User: How can a small protein grip a surface of strands and loops, where greasy side chains sit among charged ones and water competes for every hydrogen bond? My target is reactive intermediate/imine deaminase.

Target sequence: MQPVSGDPIVSLKPGAHQPGTRLTPADDVQFFLHPHPRSPFSEAVQVNNVLYISAMIGLDADGKVVEGLEAQTRQTLSNLAEILGKYGLGLEHVFKVTVMMTDMSKWSEFNKIYRTYFHPSRLPVRTAFGVAGLAFDALVELEVQAYIPASPEE

Starting minibinder: PFYEATIRYRNLKGTMLQAARLVRRKFVAAIEAEPGVTVKSLPGSVEGNTIRLNADVDIPDSVDEAAFQRRLLARLKRALQ

Model: It has to replace the water it displaces with well-matched contacts. The structures and binding outcomes here are computed predictions, not experimental measurements. Every mutation is in the binder, and each mutant is compared with the parent, the best design so far.

User: Suppose Val46→Leu and Gln69→His were present. Would predicted binding be poorer?

Model: Yes, poorer. In the parent, Val46 pairs its backbone with target Phe31 and Leu33 and rests on Phe32, while Gln69 touches target Leu12. Leucine may suit that strand less than β-branched valine, but the mutant has no reliable pose to check.

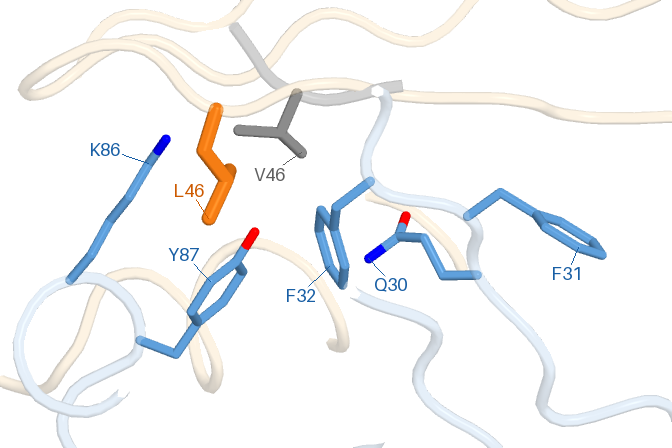
Val46→Leu near target Phe31 and Phe32, with the old side chain gray, the new one orange and target residues blue. Dashes in these pictures mark polar contacts in a single prediction; only those that persist from model to model count as bonds in the text.

User: Do Tyr9→Lys and Thr15→Tyr weaken predicted binding?

Model: Yes, they do. Tyr9 lies against target Gly6 and Pro8, and Thr15 against target Tyr87. Losing a flat ring or crowding the loop could be responsible, though the mutant's placement is too uncertain to tell.

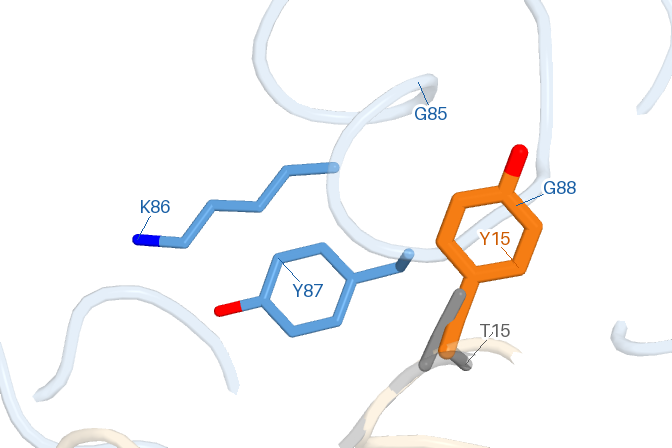
Thr15→Tyr near target Lys86 and Tyr87.

User: I need a binder at least as good as the parent. Does Arg25→Ile with Leu76→Phe clear that bar?

Model: No, it is predicted to fall short. Isoleucine cannot replace Arg25's salt bridge to target Glu154, and phenylalanine adds bulk where Leu76 meets target Val10. Without a dependable pose, either remains suspect.

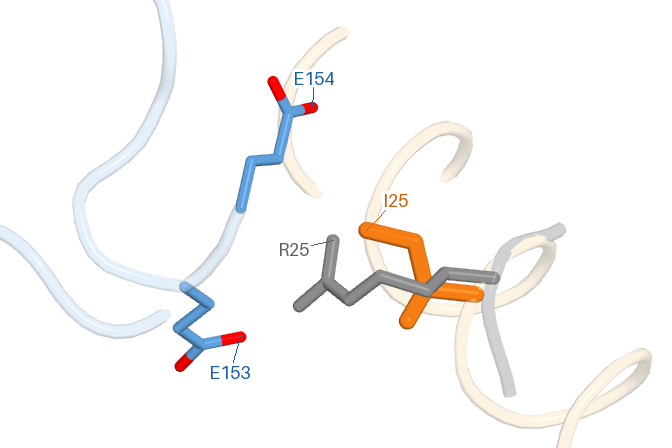
Arg25→Ile near target Glu153 and Glu154.

User: Would you expect Thr6→Ile and Asp56→Asn to loosen the hold?

Model: No, they tighten it in the prediction, and this mutant becomes the parent. Ile6 keeps the backbone hydrogen bond to target Ser11 and adds contact with Lys13, plausibly along its hydrocarbon stem. Neither residue at binder position 56 makes steady contact. That points toward Ile6, although it is not tested alone.

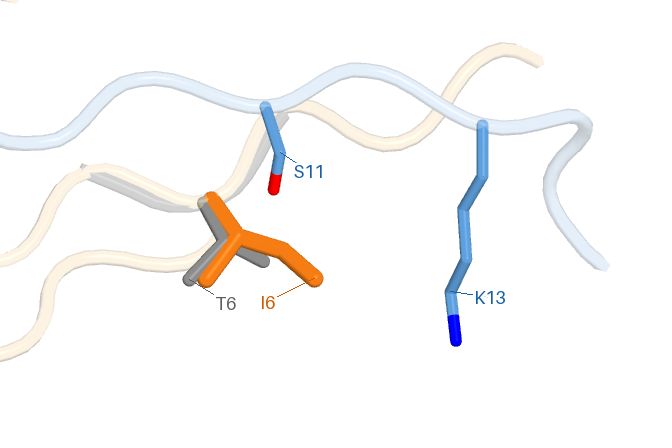
Thr6→Ile near target Ser11 and Lys13.

User: Is combining Val39→Phe, Lys40→Met, Ser45→Thr and Leu73→Trp neutral?

Model: No, it is predicted to be beneficial, and all four carry forward. Phe39 keeps valine's contact with target Pro25, and Met40, like lysine, only grazes the target. Thr45 trades a hydrogen bond with target Gln30 for contact with Leu33. Trp73 stays on target Leu12 and hydrogen-bonds to the Val10 backbone, which leucine's side chain cannot do. The credit belongs to the group.

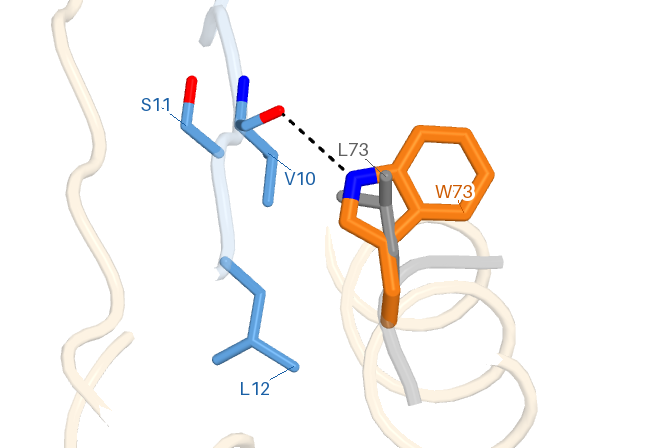
Leu73→Trp near target Val10, Ser11 and Leu12.

User: Suppose we had Tyr9→Gln, Arg10→Gln, Leu17→Glu and Gln69→Ala. Would the modelled binder be poorer?

Model: Yes, far poorer, with no trustworthy pose. Leu17 nestles among target Phe32, Gln46, Tyr87 and Ile148, and burying a carboxylate in that mostly greasy patch is probably costly. But Tyr9's contact with target Pro8 and Arg10's with Ile9 are also at stake. Gln69 has little contact to lose.

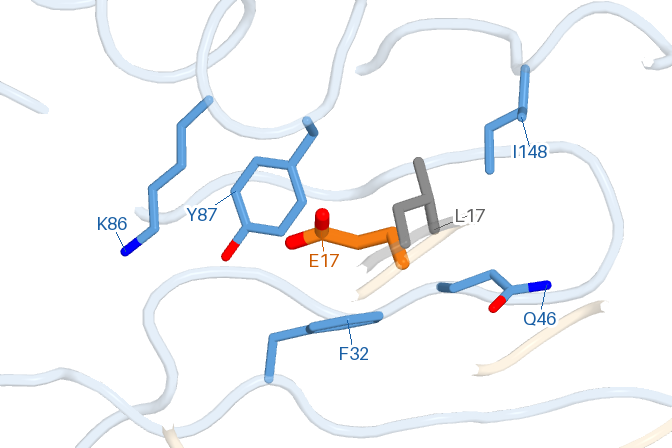
Leu17→Glu, overlaid on the earlier design's pose, near target Phe32, Gln46, Tyr87 and Ile148.

User: Do Glu47→Asp and Asn56→Asp weaken computed binding?

Model: No, they strengthen it, giving a new parent. Asp47 touches target Leu33 as glutamate did. The restored Asp56 now forms a salt bridge with target Arg22, which it lacked in the starting design. That pairing may help, and it shows how a residue's role can depend on its surroundings.

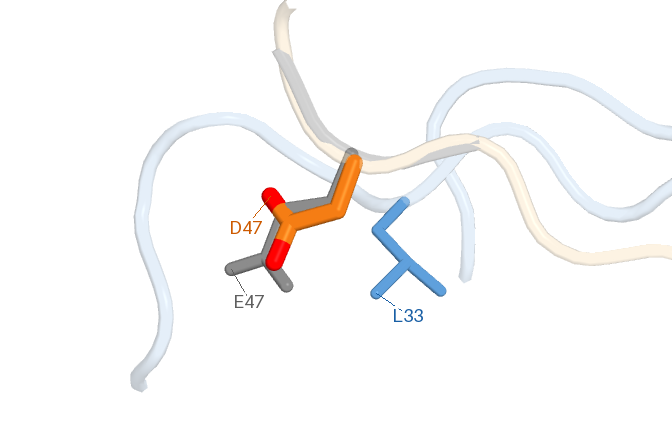
Glu47→Asp near target Leu33.

User: Does a mutant with Asn11→Trp and Thr15→Ile at least match the parent?

Model: No, its predicted binding falls far short. Trp11 loses asparagine's hydrogen bond to target Asp7, and Ile15 leaves target Tyr87, only brushing Lys86. Binder Arg10 and Lys13 also lose their contacts with target Ile9 and Ser5. The bulkier residues seem to rearrange this loop, and new contacts nearby do not compensate.

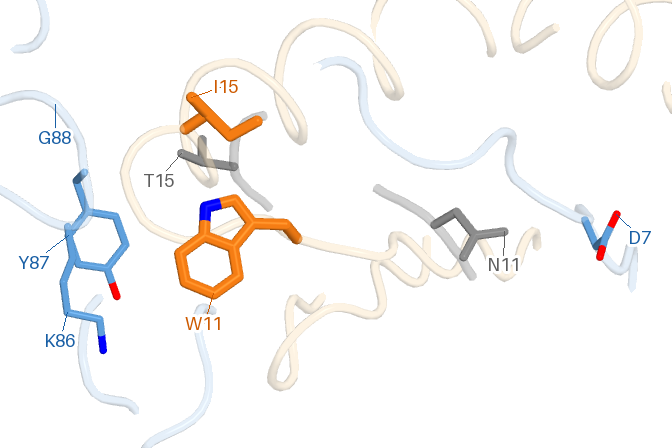
Thr15→Ile and Asn11→Trp near target Asp7, Lys86 and Tyr87.

User: Would you expect Ala20→Gln to loosen the hold?

Model: Yes, the modelled hold loosens. Ala20 sits on target Phe32 with a backbone hydrogen bond to Gln30. Glutamine gives up that bond for one to target Asp28, while binder Leu17 loses touch with target Gln46 and Leu51. The longer side chain probably nudges the helix out of its seat.

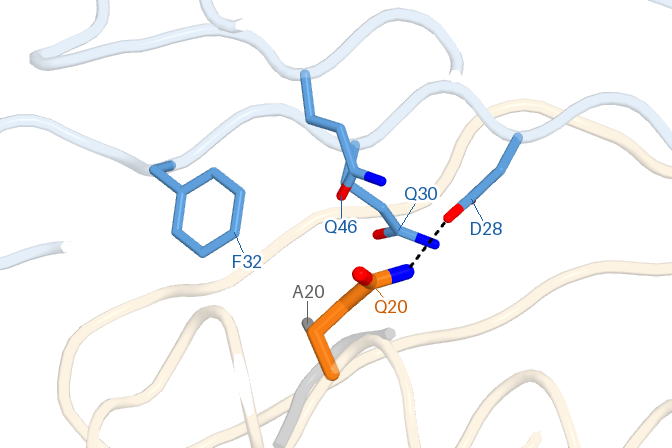
Ala20→Gln near target Asp28, Gln30, Phe32 and Gln46.

User: Is the set Phe2→Leu, Pro43→Ser, Val46→Leu and Asp47→Ser neutral?

Model: No, it is predicted to be severely detrimental, and no clear pose emerges. In the parent, Phe2 covers target Gly15 through His17, Pro43 meets Leu23, Val29 and Phe31, and Val46 and Asp47 lie along Phe32 and Leu33. Much nonpolar packing changes at once, so no single cause stands out.

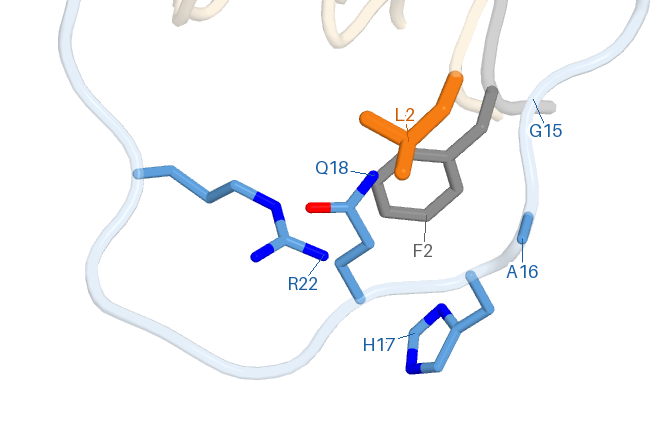
Phe2→Leu, overlaid on the earlier design's pose, near target Gly15, Ala16 and His17.

User: Suppose Phe2→Met and Ser41→Asp were present. Would predicted binding suffer?

Model: Yes, greatly. Both keep their backbone hydrogen bonds, to target Gly15 and Leu23 respectively. Met2 loses the ring's contact with target His17, and binder Met40 and Leu17 slip off target Leu23 and Leu51. These modest changes do not fully explain such a drop.

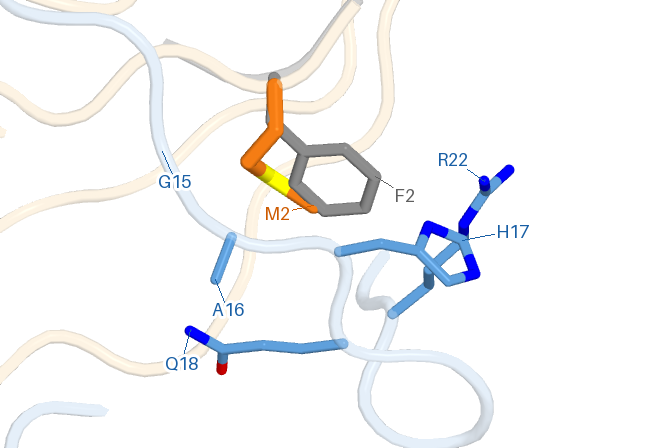
Phe2→Met near target Gly15, Ala16 and His17.

User: Do Phe2→Trp, Asn11→Trp, Arg21→Met and Arg24→Phe weaken predicted binding?

Model: Yes, drastically, leaving no credible pose. In the parent, Arg21 bonds to target Asn48, Asn49 and Glu154, Arg24 to Pro25, Asp27 and Asp28, and Asn11 to Asp7. The replacements are ill equipped for that polar network, which may explain the loss. Trp2 also enlarges the ring against target Gly15.

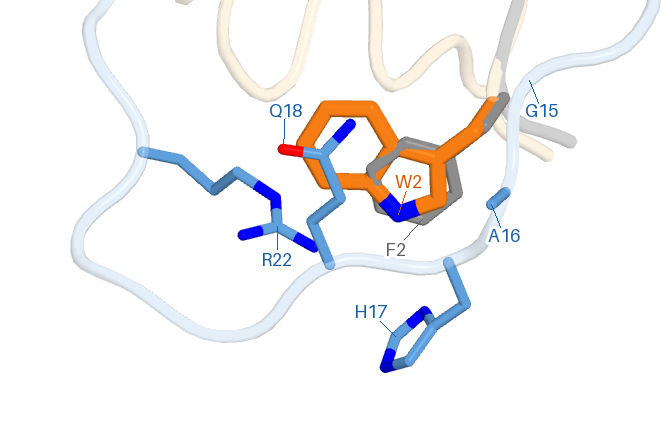
Phe2→Trp, overlaid on the earlier design's pose, near target Gly15, Ala16 and His17.

User: I still need the parent's level. Does Asp47→Glu with Trp73→Leu reach it?

Model: Yes, it about matches it in the prediction, so the parent stays. Glu47 still touches target Leu33. Leu73 loses the hydrogen bond to target Val10 but lies against Val10, Ser11 and Leu12. Unless their effects cancel, neither reversed mutation was essential to the earlier gains.

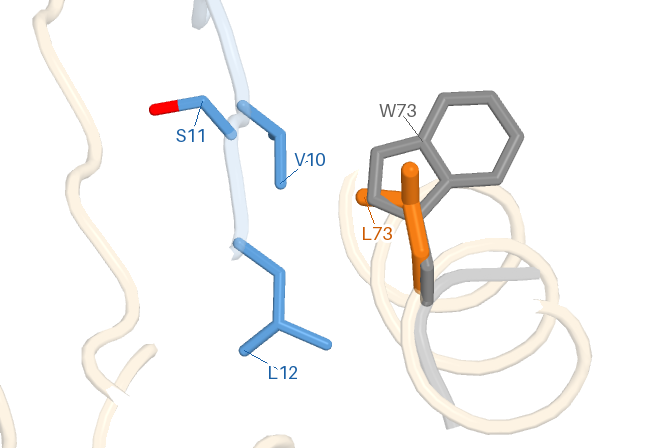
Trp73→Leu near target Val10, Ser11 and Leu12.

User: Would you expect Glu4→Asp, Tyr9→Leu, Thr15→Tyr and Leu42→Gln to loosen the hold?

Model: Yes, it is predicted to loosen. The shorter Asp4 loses the salt bridge to target Lys13. Leu9 shifts from target Gly6 and Pro8 to Val4, and Tyr15 leaves target Tyr87. Gln42 gains a hydrogen bond to the target's Gln18 backbone but loses Arg22. Binder Arg8 also unpairs from target Ile9, suggesting that the strand frays.

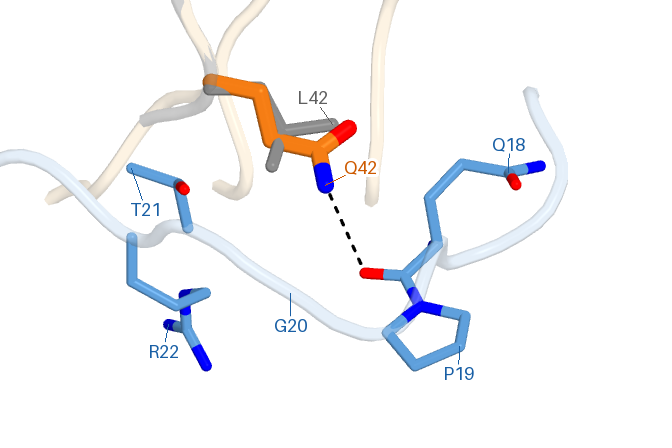
Leu42→Gln near target Gln18, Gly20 and Arg22.

User: Are Arg21→Lys, Leu42→Lys, Leu72→Ala and Lys77→Leu neutral together?

Model: No, they are strongly detrimental in the model. Lys21 keeps the salt bridge to target Glu154 but loses arginine's hydrogen bonds to Asn48 and Asn49 and its packing on Gln46 and Ile148. Ala72 no longer reaches target Leu12. Lys42 trades contact with target Arg22 for bonds to the Gln18 and Gly20 backbone, and Leu77 settles on target Val10, but those gains apparently cannot offset the losses.

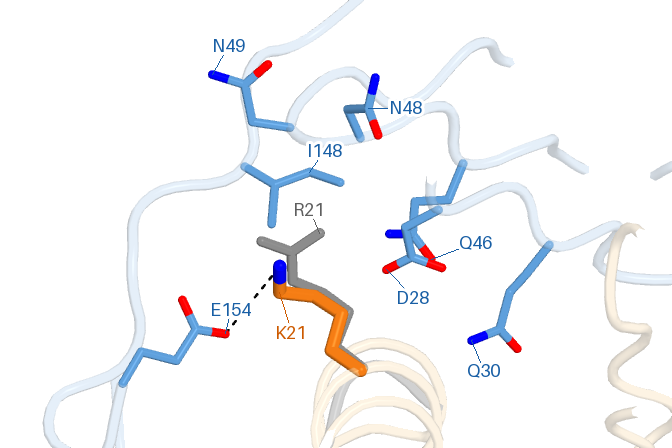
Arg21→Lys near target Gln46, Asn48, Asn49, Ile148 and Glu154.

User: Suppose Ser41→Asp came with Leu76→Phe. Would the computed binding be poorer?

Model: Yes, much poorer. Asp41 loses the backbone bond to target Leu23 and only skims Arg22 and Asp27. Phe76 leaves target Val10, and binder Arg21 loses its bridge to target Glu154. Each mutation also appears in an earlier mutant with weaker predicted binding, but neither is isolated.

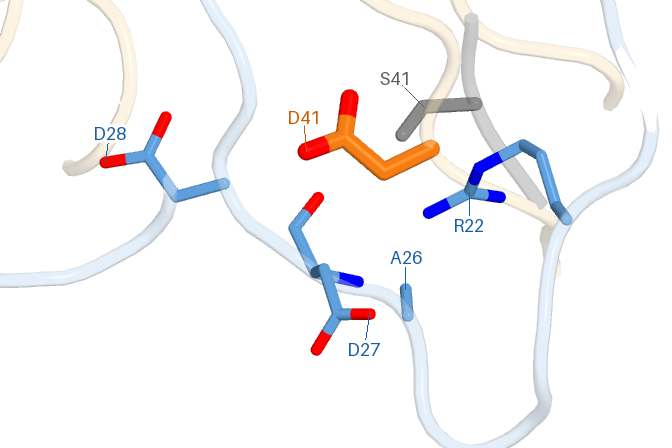
Ser41→Asp, with the old binder overlaid on the new pose, near target Arg22 and Asp27.

User: Does Gln69→His alone weaken predicted binding?

Model: No, it strengthens it, and is kept. Gln69 touches target Pro14; histidine retains that contact, adds Leu12 and hydrogen-bonds to its backbone. A compact polar ring seems able to do both jobs, even though binder Trp73 loses its bond to target Val10. This casts suspicion on Val46→Leu in the first mutant, although the parent has changed since.

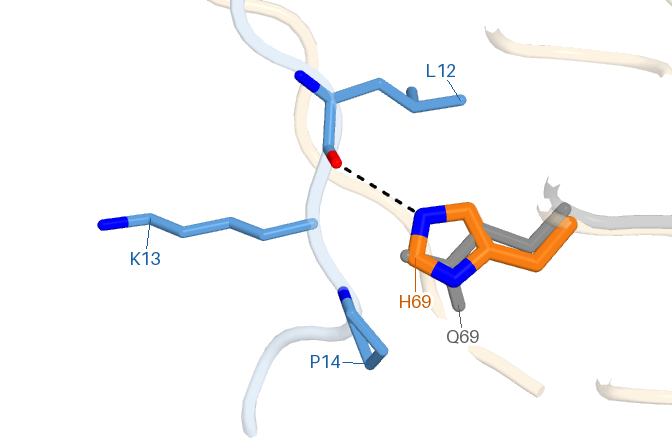
Gln69→His near target Leu12, Lys13 and Pro14.

User: Which design is best overall?

Model: That one, which is predicted to bind far better than the start, with a confidently modelled interface. It carries Thr6→Ile, Val39→Phe, Lys40→Met, Ser45→Thr, Glu47→Asp, Gln69→His and Leu73→Trp.

Final sequence: PFYEAIIRYRNLKGTMLQAARLVRRKFVAAIEAEPGVTFMSLPGTVDGNTIRLNADVDIPDSVDEAAFHRRLWARLKRALQ

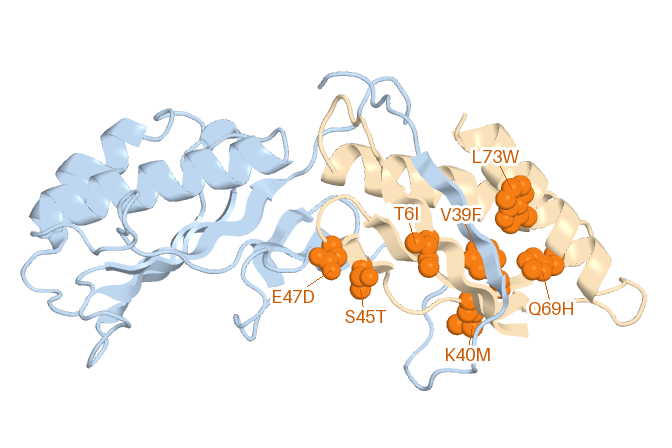
The final complex, with the target pale blue, the binder pale orange and side chains that differ from the start as orange spheres.

User: So what does this target want from a binder?

Model: The predictions favor backbone pairing along two stretches: the binder's first strand with target Ile9 to Gly15, and binder Gly44 and Val46 with target Val29 to Leu33. Around these they favor well-fitted nonpolar groups at binder Phe2, Ile6, Tyr9, Pro43 and Val46, with Leu72 and Leu76 covering target Leu12 and Val10.

On the first helix, they favor greasy Leu17 and tiny Ala20 against target Phe32, and arginines at 21, 24 and 25 facing target Asn49, Asp28 and Glu154. Binder His69 supplies both packing and a hydrogen bond, and Asp56 complements target Arg22. Binder positions 47 and 73 appear to allow some choice.

They disfavor glutamine at binder position 20 and, less certainly because those mutations come in groups, bulk at 11, 15 or 76, acids at 17 or 41, and replacing Phe2, Tyr9, Arg21 or Val46.